# Nanobody design against a Clostridium PTS glucose transporter subunit IIA

The starting design was a 121-residue nanobody modelled with all three CDR loops and part of its framework against the target, PTS glucose transporter subunit IIA from Clostridium sp.

Target sequence: MFNIFKKKKDLKAICNGKCIPLESVNDDVFSSKMMGDGIAIIPTSTTVVSPAKGKVTMIMEASKHALSILSEDGLELLIHIGLDSVKLNGEGFKLLIKVDEEVNVNTPLIEFDAKLLKENNIDSTIMLIITNDVEIKKACIDEDVIAGESVIVQY

Starting nanobody: QVQLVESGGGLVQPGGSLRLSCAASGILDIGSRAGWYRQAPGKQRELVARSKYLFSTDYADSVKGRFTISRDNDKSTVYLQMNSLKPEDTAVYYCNIEQYDYAERKWITSWGQGTQVTVSS

The predicted pose of the binder on its target:
Amino acid sequence: MFNIFKKKKDLKAICNGKCIPLESVNDDVFSSKMMGDGIAIIPTSTTVVSPAKGKVTMIMEASKHALSILSEDGLELLIHIGLDSVKLNGEGFKLLIKVDEEVNVNTPLIEFDAKLLKENNIDSTIMLIITNDVEIKKACIDEDVIAGESVIVQY
Amino acid sequence: QVQLVESGGGLVQPGGSLRLSCAASGILDIGSRAGWYRQAPGKQRELVARSKYLFSTDYADSVKGRFTISRDNDKSTVYLQMNSLKPEDTAVYYCNIEQYDYAERKWITSWGQGTQVTVSS
């Protein structure tokens, strides 16, 4: 069998912004990697998109700030918008997707109101976490990225 | 700290089933950790099941395959489905939640009051 169908093992940017190491996030829950390894983005856009082809497996329906995706490669991905943003009780977030829907790279997932977050002193840093046992080979650090285009994680 | 209220305990015959619920007073973010413990008379409290975020779970060997922990994030509720119950499962069952307190910048643990489960023929 030819290896011409070999799939790249990468994740695309979930928003426009600047990639930073997960360890640099000012939130011990994420920076300690207790939920897994990953990357964070300081956003410059307000539409969060899927980093991979897969299916949405969980959404925080009331607070609307986080969801999970099972990728085609078997990665369990958690996307969490903002630090301590659960306390907004869904204000400033709009779900664009439903549980069990199939997604592709760049499929819109959640829209957030950056002004409202800022007014409530909520840091809008967005985390992308691999919650299952998959090793990250390379992650984007201190680079500007474009949603759905830039590679942010290679695994 | 969140307030935790367990329910769903009771008297059941061997082989029966119960579903325990633990309702939290506020929304539990994904990073919070939930668990069920039990204490039989004259024994130490022991771990039954623990859920760390989405899919990471631990079970005591004595309950594997019979008990299932789950959570409903929208209702801030943690469940313990208990099947194929045995007399040795008789105990007071306690729910706990470990969560990060951003004001004090430390992990805190909250416990419920407990709910009695009695398995008797």
């Amino acid at each position: 069998m030819f290896n011409i169908f070999k799939k790249k093992k990468d994740l695309k940017a979930i928003c426009n912004g600047k990639c930073i190491p997960l360890e640099s996030v000012n939130d011990d829950v994420f920076s300690s990697k207790m939920m897994g390894d990953g990357i964070a983005i300081i956003p410059t856009s307000t539409t969060v998109v899927s980093p991979a082809k897969g299916k949405v497996t969980m959404i925080m329906e009331a607070s609307k700030h986080a969801l999970s995706i099972l990728s085609e490669d078997g990665l369990e991905l958690l996307i969490h918008i903002g630090l301590d943003s659960v306390k907004l009780n869904g204000e400033g977030f709009k779900l664009l997707i439903k549980v069990d829907e199939e997604v592709n790279v760049n499929t819109p997932l959640i829209e957030f109101d950056a002004k409202l977050l800022k007014e409530n002193n909520i840091d809008s840093t967005i985390m992308l976490i691999i919650t299952n046992d998959v090793e990250i080979k390379k992650a984007c650090i201190d680079e500007d990225v474009i949603a759905g285009e830039s590679v942010i994680v290679q695994y | 700290q969140v307030q935790l209220v367990e329910s769903g305990g009771g008297l059941v015959q061997p082989g029966g089933s119960l579903r325990l619920s633990c309702a939290a007073s506020g929304i539990l973010d994904i990073g919070s950790r939930a668990g069920w413990y039990r204490q039989a008379p004259g024994k130490q409290r022991e771990l039954v099941a623990r859920s760390k975020y989405l899919f990471s779970t631990d079970y005591a060997d004595s309950v594997k395959g019979r008990f299932t922990i789950s959570r409903d994030n929208d209702k801030s509720t943690v469940y313990l489905q208990m099947n194929s119950l045995k007399p040795e499962d008789t105990a007071v069952y306690y729910c706990n939640i470990e969560q990060y307190d951003y004001a004090e910048r430390k992990w805190i643990t909250s416990w419920g009051q407990g709910t009695q489960v009695t398995v008797s023929s």

Numbering is sequential along each chain, not by an antibody scheme. In the binder's CDR1, Asp29 hydrogen-bonded to target His65 and His80, Ile27 lay against target Val86, and Ile30 against target Met58, Met60 and Leu78. CDR2 reached target Met35, Met58, Glu76 and Thr131, while the framework met target Met60 to Ala62. CDR3 covered target Asp27, Asp28, Val29, Met34 and Asp84.

All structures, and all judgments of stronger, weaker or unchanged binding, were computed rather than measured. Each variant carried mutations in the best binder so far, called the working design, and was compared with it.

1. Tyr102 in CDR3 was mutated to Leu. The tyrosine had hydrogen-bonded to target Asp27 and rested against it and Asp84. The mutation was a large predicted gain for binding, and the variant became the working design. Leu102 still touched both aspartates and added target Leu83, although binder Arg105 lost its salt bridge to target Asp28. Nonpolar contact with Leu83 may have been worth more than the hydrogen bond.

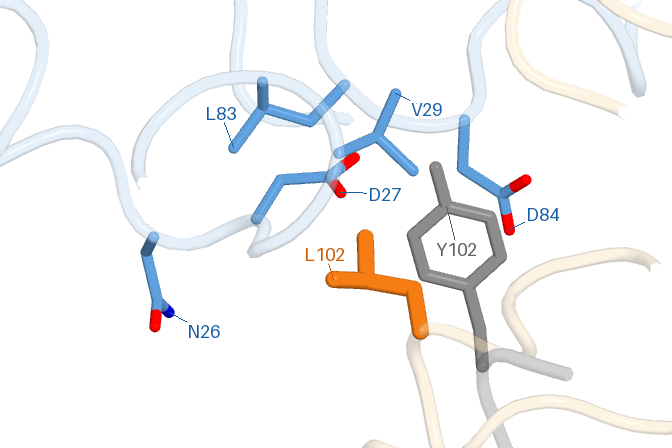
Tyr102 to Leu, with the old side chain gray, the new one orange, and target residues including Asp27, Leu83 and Asp84 blue. Dashes in these pictures mark polar contacts in a single prediction; the discussion ignores those that don't recur across predictions.

2. Ile27 to Gln and Leu28 to Ile were combined in CDR1. Ile27 had touched target Ala62, Ser63, Val86 and Asn89, while Leu28 only grazed target Met60. With these mutations, the complex was predicted to form far less readily. The variant could not be placed reliably on the target. A polar glutamine may have spoiled the packing at position 27, but neither mutation was tested alone.

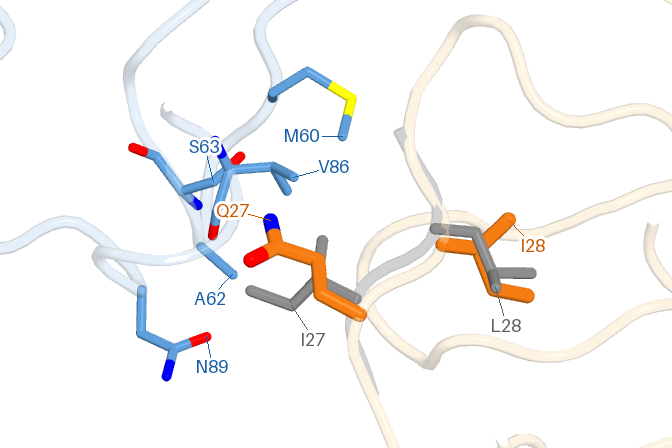
Ile27 to Gln and Leu28 to Ile, laid onto the earlier pose near target Met60, Ala62, Ser63 and Val86.

3. Tyr53 to Phe and Leu54 to Pro altered CDR2. In the working design, Tyr53 had no consistent contact and Leu54 touched target Thr131. The computed verdict was improved binding, and both mutations were carried forward. Phe53 settled against target Met35, Leu78 and Thr131, and Pro54 against Met35 and Thr131. Removing the hydroxyl probably suited this largely nonpolar patch, and proline may have stiffened the loop, though their contributions were not separated.

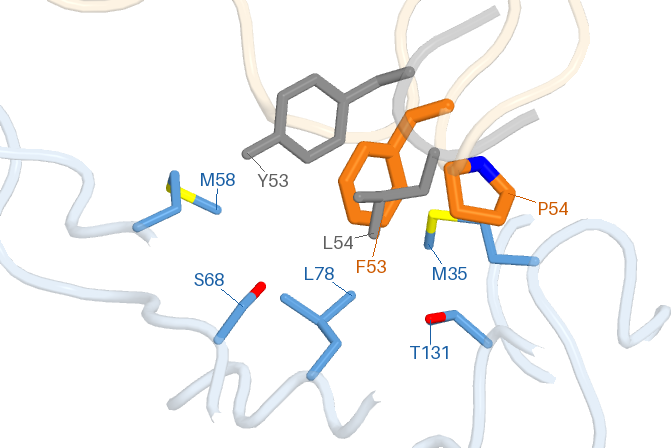
Tyr53 to Phe and Leu54 to Pro beside target Met35, Leu78 and Thr131.

4. Arg33 to Tyr in CDR1 accompanied Arg105 to Gly and Trp107 to Phe in CDR3. Arg33 had brushed target Met34, Arg105 had hydrogen-bonded to target Asn26, and Trp107 had covered target Val29 and Met34. The variant gave a large loss in predicted affinity. Tyr33 and Phe107 both met Met34, but Phe107 missed Val29 and Gly105 made no bonds to Asn26. The reduced CDR3 contact was a plausible cause.

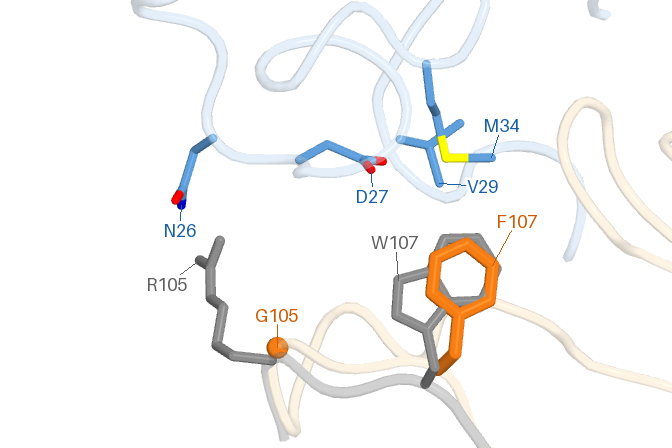
Trp107 to Phe and Arg105 to Gly beside target Asn26, Val29 and Met34.

5. Leu102 to Tyr was combined with Arg105 to Gly and Trp107 to Phe. Leu102 had touched target Asp27, Leu83 and Asp84, while the other two engaged target Asn26, Val29 and Met34. Set against the working design, the variant was far inferior in modelled binding. Tyr102 hydrogen-bonded to Asp27 and the Asp84 backbone, and Phe107 kept the tryptophan's partners, but the bonds to Asn26 disappeared. The new hydrogen bonds apparently did not offset the combined changes.

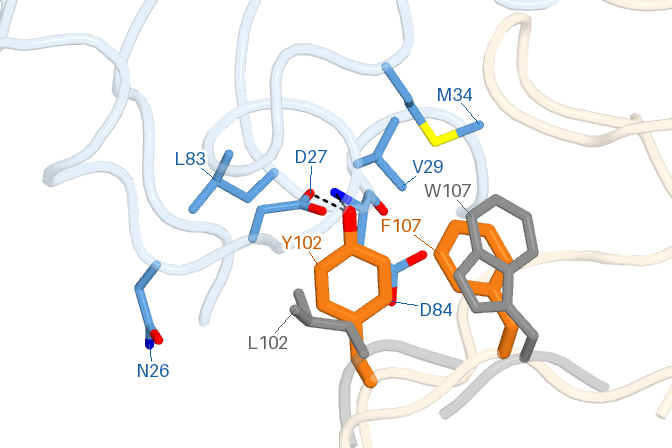
Leu102 to Tyr and Trp107 to Phe beside target Asp27, Val29, Met34, Leu83 and Asp84.

6. Glu104 in CDR3, which had no lasting contact with the target, was mutated to Arg. The variant was expected to bind about as well as the working design, and was not kept. Arg104 also found no steady partner, which probably explains why reversing the charge mattered so little.

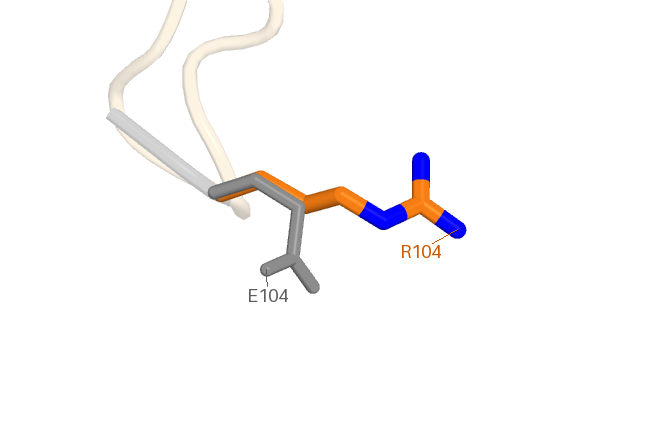
Glu104 to Arg, with no target residue close enough to be drawn.

7. Leu28 to Arg, Tyr100 to Arg and Leu102 to Ser came together. Leu28 had grazed target Met60. In CDR3, Tyr100 had hydrogen-bonded to target Asp28 and leaned on Val29, and Leu102 had sat against target Asp27, Leu83 and Asp84. The set was a large predicted loss for binding. No dependable pose emerged. Although CDR3 faced several aspartates, positive or polar side chains seemingly could not replace its packing.

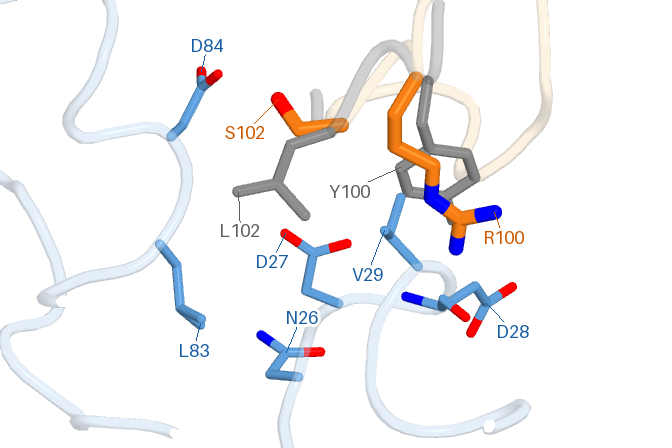
Tyr100 to Arg and Leu102 to Ser, laid onto the earlier pose near target Asp27, Asp28, Val29 and Leu83.

8. This variant carried Asp29 to Asn, Gly31 to Phe and Phe55 to Leu. Asp29 had bonded to target His65 and His80, Gly31 in CDR1 had skimmed target Val29, Met34 and Met35, and Phe55 in CDR2 had touched target Glu76. The mutated binder was predicted to form its complex much less readily. Its position was uncertain. Lost charge at position 29 or crowding at position 31 could have been responsible.

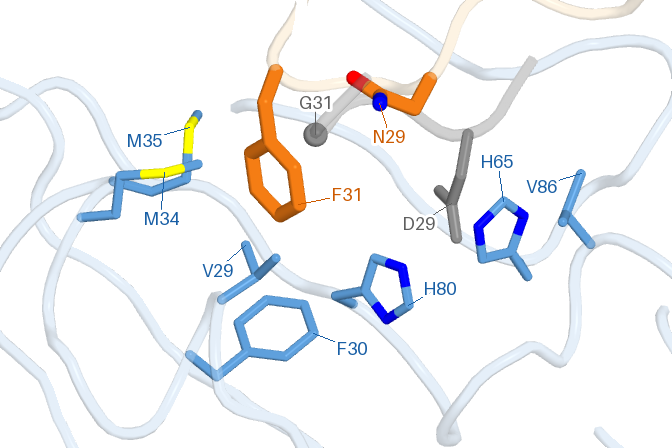
Gly31 to Phe and Asp29 to Asn beside target Met34, Met35, His65 and His80.

9. Ile27 to Val, Phe53 to Leu and Trp107 to Glu affected all three loops. Ile27 had occupied the patch around target Val86, Phe53 had touched target Met35, Leu78 and Thr131, and Trp107 had covered target Val29 and Met34. The modelled verdict was greatly reduced binding. The pose shifted, Val27 retained only Val86, and Leu53 and Glu107 made marginal contact. Smaller or charged side chains probably covered these nonpolar surfaces poorly.

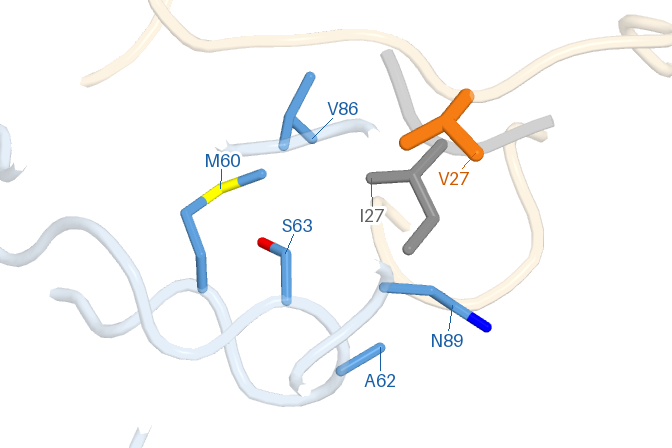
Ile27 to Val beside target Ala62, Ser63, Val86 and Asn89.

10. Ile30 in CDR1, then resting on target Met35, Met58 and Leu78, was mutated to Leu. Predicted affinity came out about level, and the working design stayed as it was. Leu30 kept Met58 and Leu78 and traded Met35 for target Met60. The flexible methionines seemed able to accommodate either isomer.

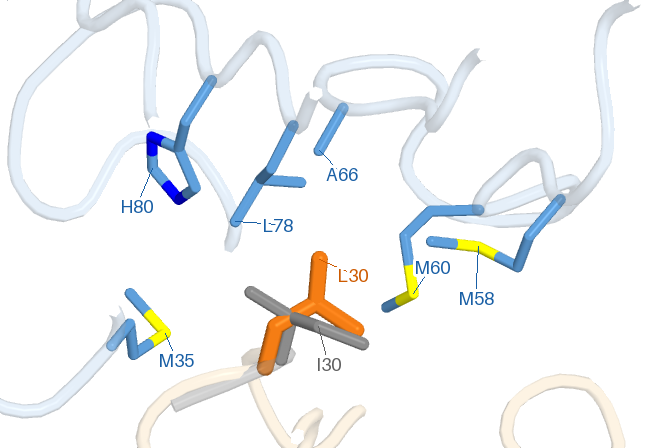
Ile30 to Leu beside target Met35, Met58, Met60 and Leu78.

11. Tyr100 to Val and Leu102 to Asn changed CDR3. Tyr100 had engaged target Asp28 and Val29, and Leu102 target Asp27, Leu83 and Asp84. Compared with the working design, the variant's computed binding was far inferior. Without a reliable pose its contacts could not be read, but losing both the aromatic ring and the nonpolar leucine may have undermined the loop's fit.

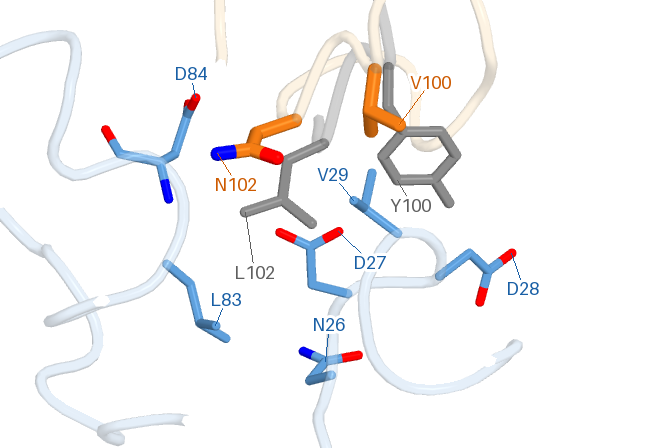
Tyr100 to Val and Leu102 to Asn, laid onto the earlier pose near target Asp27, Asp28, Val29 and Leu83.

12. Leu102 to Tyr was tested alone, at the site formed by target Asp27, Leu83 and Asp84. The variant was expected to bind far less tightly than the working design. Tyr102 regained its hydrogen bond to Asp27 but lost Leu83, and binder Asp29 lost its bond to target His80. This mirrored variant 1. Tyrosine did reach Leu83 in variant 5, so leucine's advantage may have involved overall fit as well as that contact.

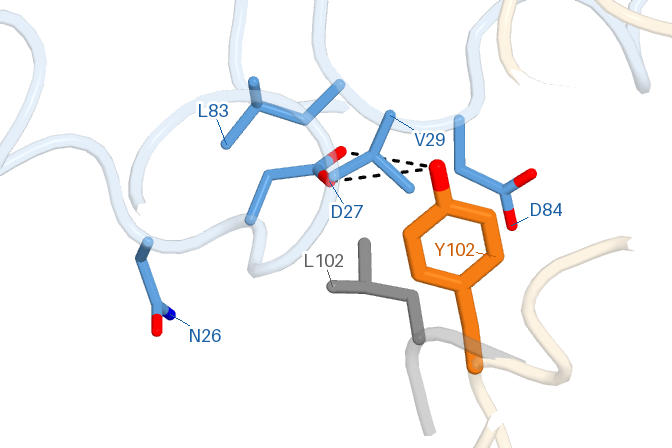
Leu102 to Tyr beside target Asp27, Leu83 and Asp84.

13. Ile27 to Asn was paired with Leu102 to Trp. The old residues had occupied the patches around target Val86 and Leu83, respectively. The pair was a large loss for predicted binding. No trustworthy placement was found. Asparagine may have been too polar, tryptophan too bulky, or both.

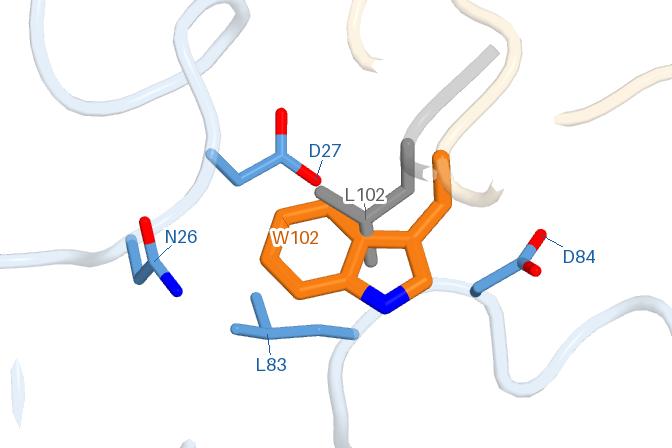
Leu102 to Trp beside target Asn26, Asp27, Leu83 and Asp84.

14. Asp29 was mutated to Glu. The aspartate had hydrogen-bonded to target His65 and His80 and lain against His80 and Val86. With this mutation, the complex was predicted to form less readily. Glu29 still bonded to both histidines, but binder Ile30 lost target Met35 and Met58 while gaining Ala66 and His80, and binder Phe53 also left Met35. The extra methylene probably preserved the bonds at the cost of displacing neighbours.

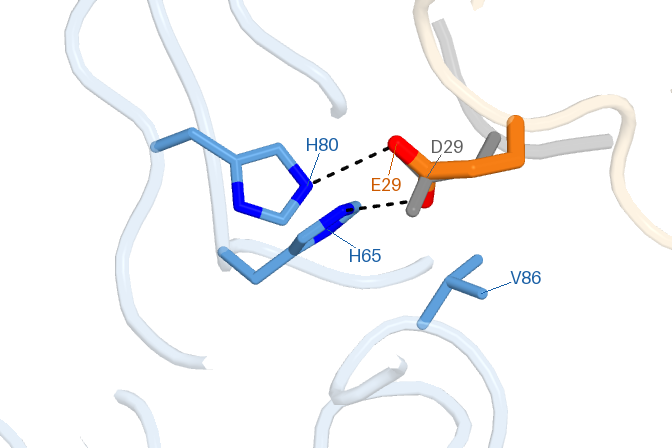
Asp29 to Glu beside target His65, His80 and Val86.

15. Asp29 to Asn was tested alone, replacing the carboxylate that faced target His65 and His80 with an amide. The computed verdict was sharply reduced binding. The variant had no well-defined pose. Since asparagine is nearly the same size as aspartate, the histidines likely needed the negative charge or both acceptor oxygens. This mutation could by itself have accounted for variant 8.

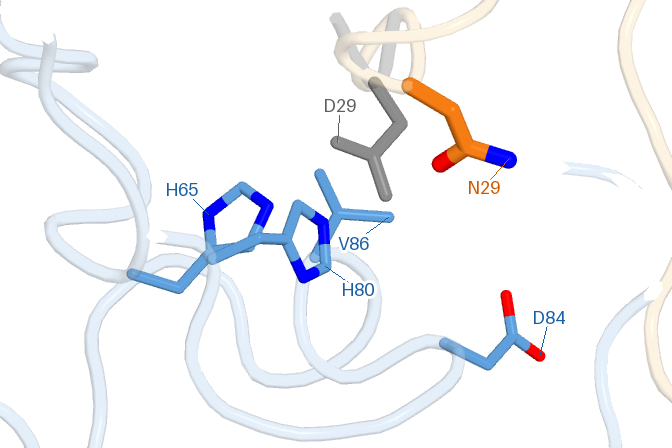
Asp29 to Asn, laid onto the earlier pose near target His65, His80, Asp84 and Val86.

16. Leu28 to Val, Asp29 to Gly and Gly31 to Arg were combined in CDR1. Asp29 had held the target histidines, while Leu28 and Gly31 made only glancing contact. The result was a steep fall in predicted affinity. No reliable pose was obtained. Removal of the carboxylate was a likely cause, though the long arginine may also have interfered.

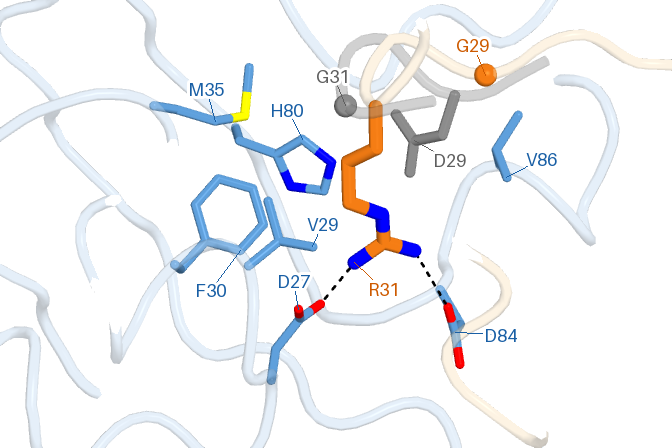
Gly31 to Arg and Asp29 to Gly beside target Val29, Met35, His80 and Val86.

17. Ile30 to Leu was combined with Phe55 to Gly and Ser56 to Lys in CDR2. Ile30 had touched target Met35, Met58 and Leu78, Phe55 had touched target Glu76, and Ser56 had no regular partner. Set against the working design, the variant was superior in predicted binding, and all three mutations were kept. Leu30 lay against target Met58, Met60 and Leu78, neither Gly55 nor Lys56 made steady contact, and binder Tyr100 lost its hydrogen bond to target Asp28. These contacts did not explain the gain. Ile30 to Leu alone had been neutral, so the CDR2 mutations probably contributed, perhaps through loop shape or long-range charge attraction.

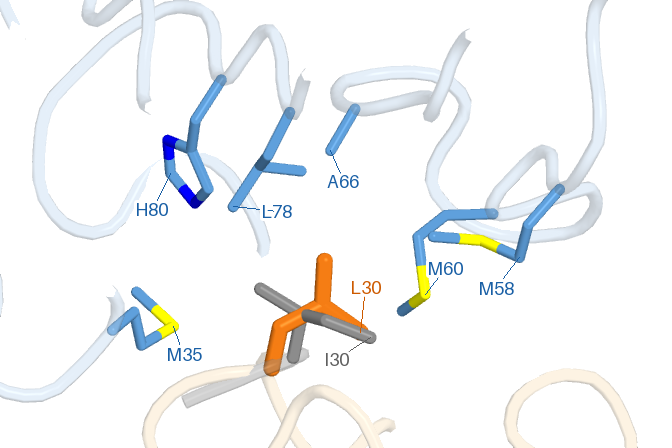
Ile30 to Leu among target Met35, Met58, Met60, Ala66, Leu78 and His80.

Variant 17 was the best design overall, with a confidently modelled interface and far better predicted binding than the start. It carried Ile30 to Leu, Tyr53 to Phe, Leu54 to Pro, Phe55 to Gly, Ser56 to Lys and Tyr102 to Leu.

Final nanobody: QVQLVESGGGLVQPGGSLRLSCAASGILDLGSRAGWYRQAPGKQRELVARSKFPGKTDYADSVKGRFTISRDNDKSTVYLQMNSLKPEDTAVYYCNIEQYDLAERKWITSWGQGTQVTVSS

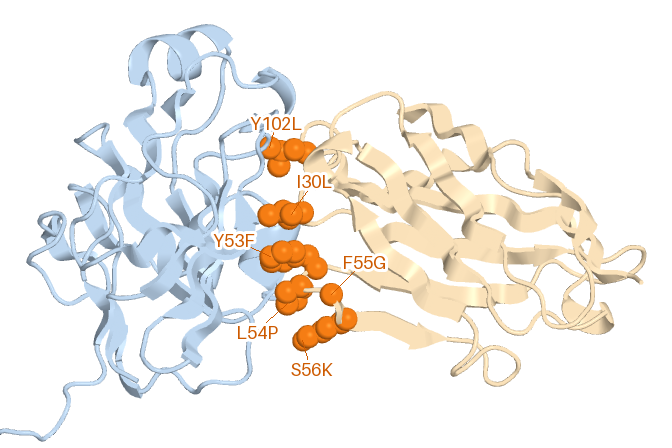
The final complex, with the target pale blue, the binder pale orange, and side chains that differ from the start as orange spheres.

For this target, the predictions favored a short carboxylate surrounded by nonpolar packing. Single mutations gave the clearest evidence: Asp at binder position 29, facing target His65 and His80, was preferred over Glu and especially Asn, and Leu at 102, beside target Leu83, was strongly preferred over Tyr. Either Ile or Leu served at 30, against target Met58 and Leu78.

Combined mutations gave less direct support for binder Ile27 against target Val86, Phe53 and Pro54 near target Met35 and Thr131, the aromatic Tyr100 and Trp107 around target Val29, and Arg105 bonding to target Asn26. Position 104 tolerated either charge, and the ring at 55 was dispensable in the final combination. The predictions argued against removing the carboxylate at 29, and against combinations that put bulk at 31 or made the packing residues at 27, 100, 102 and 107 smaller or more polar.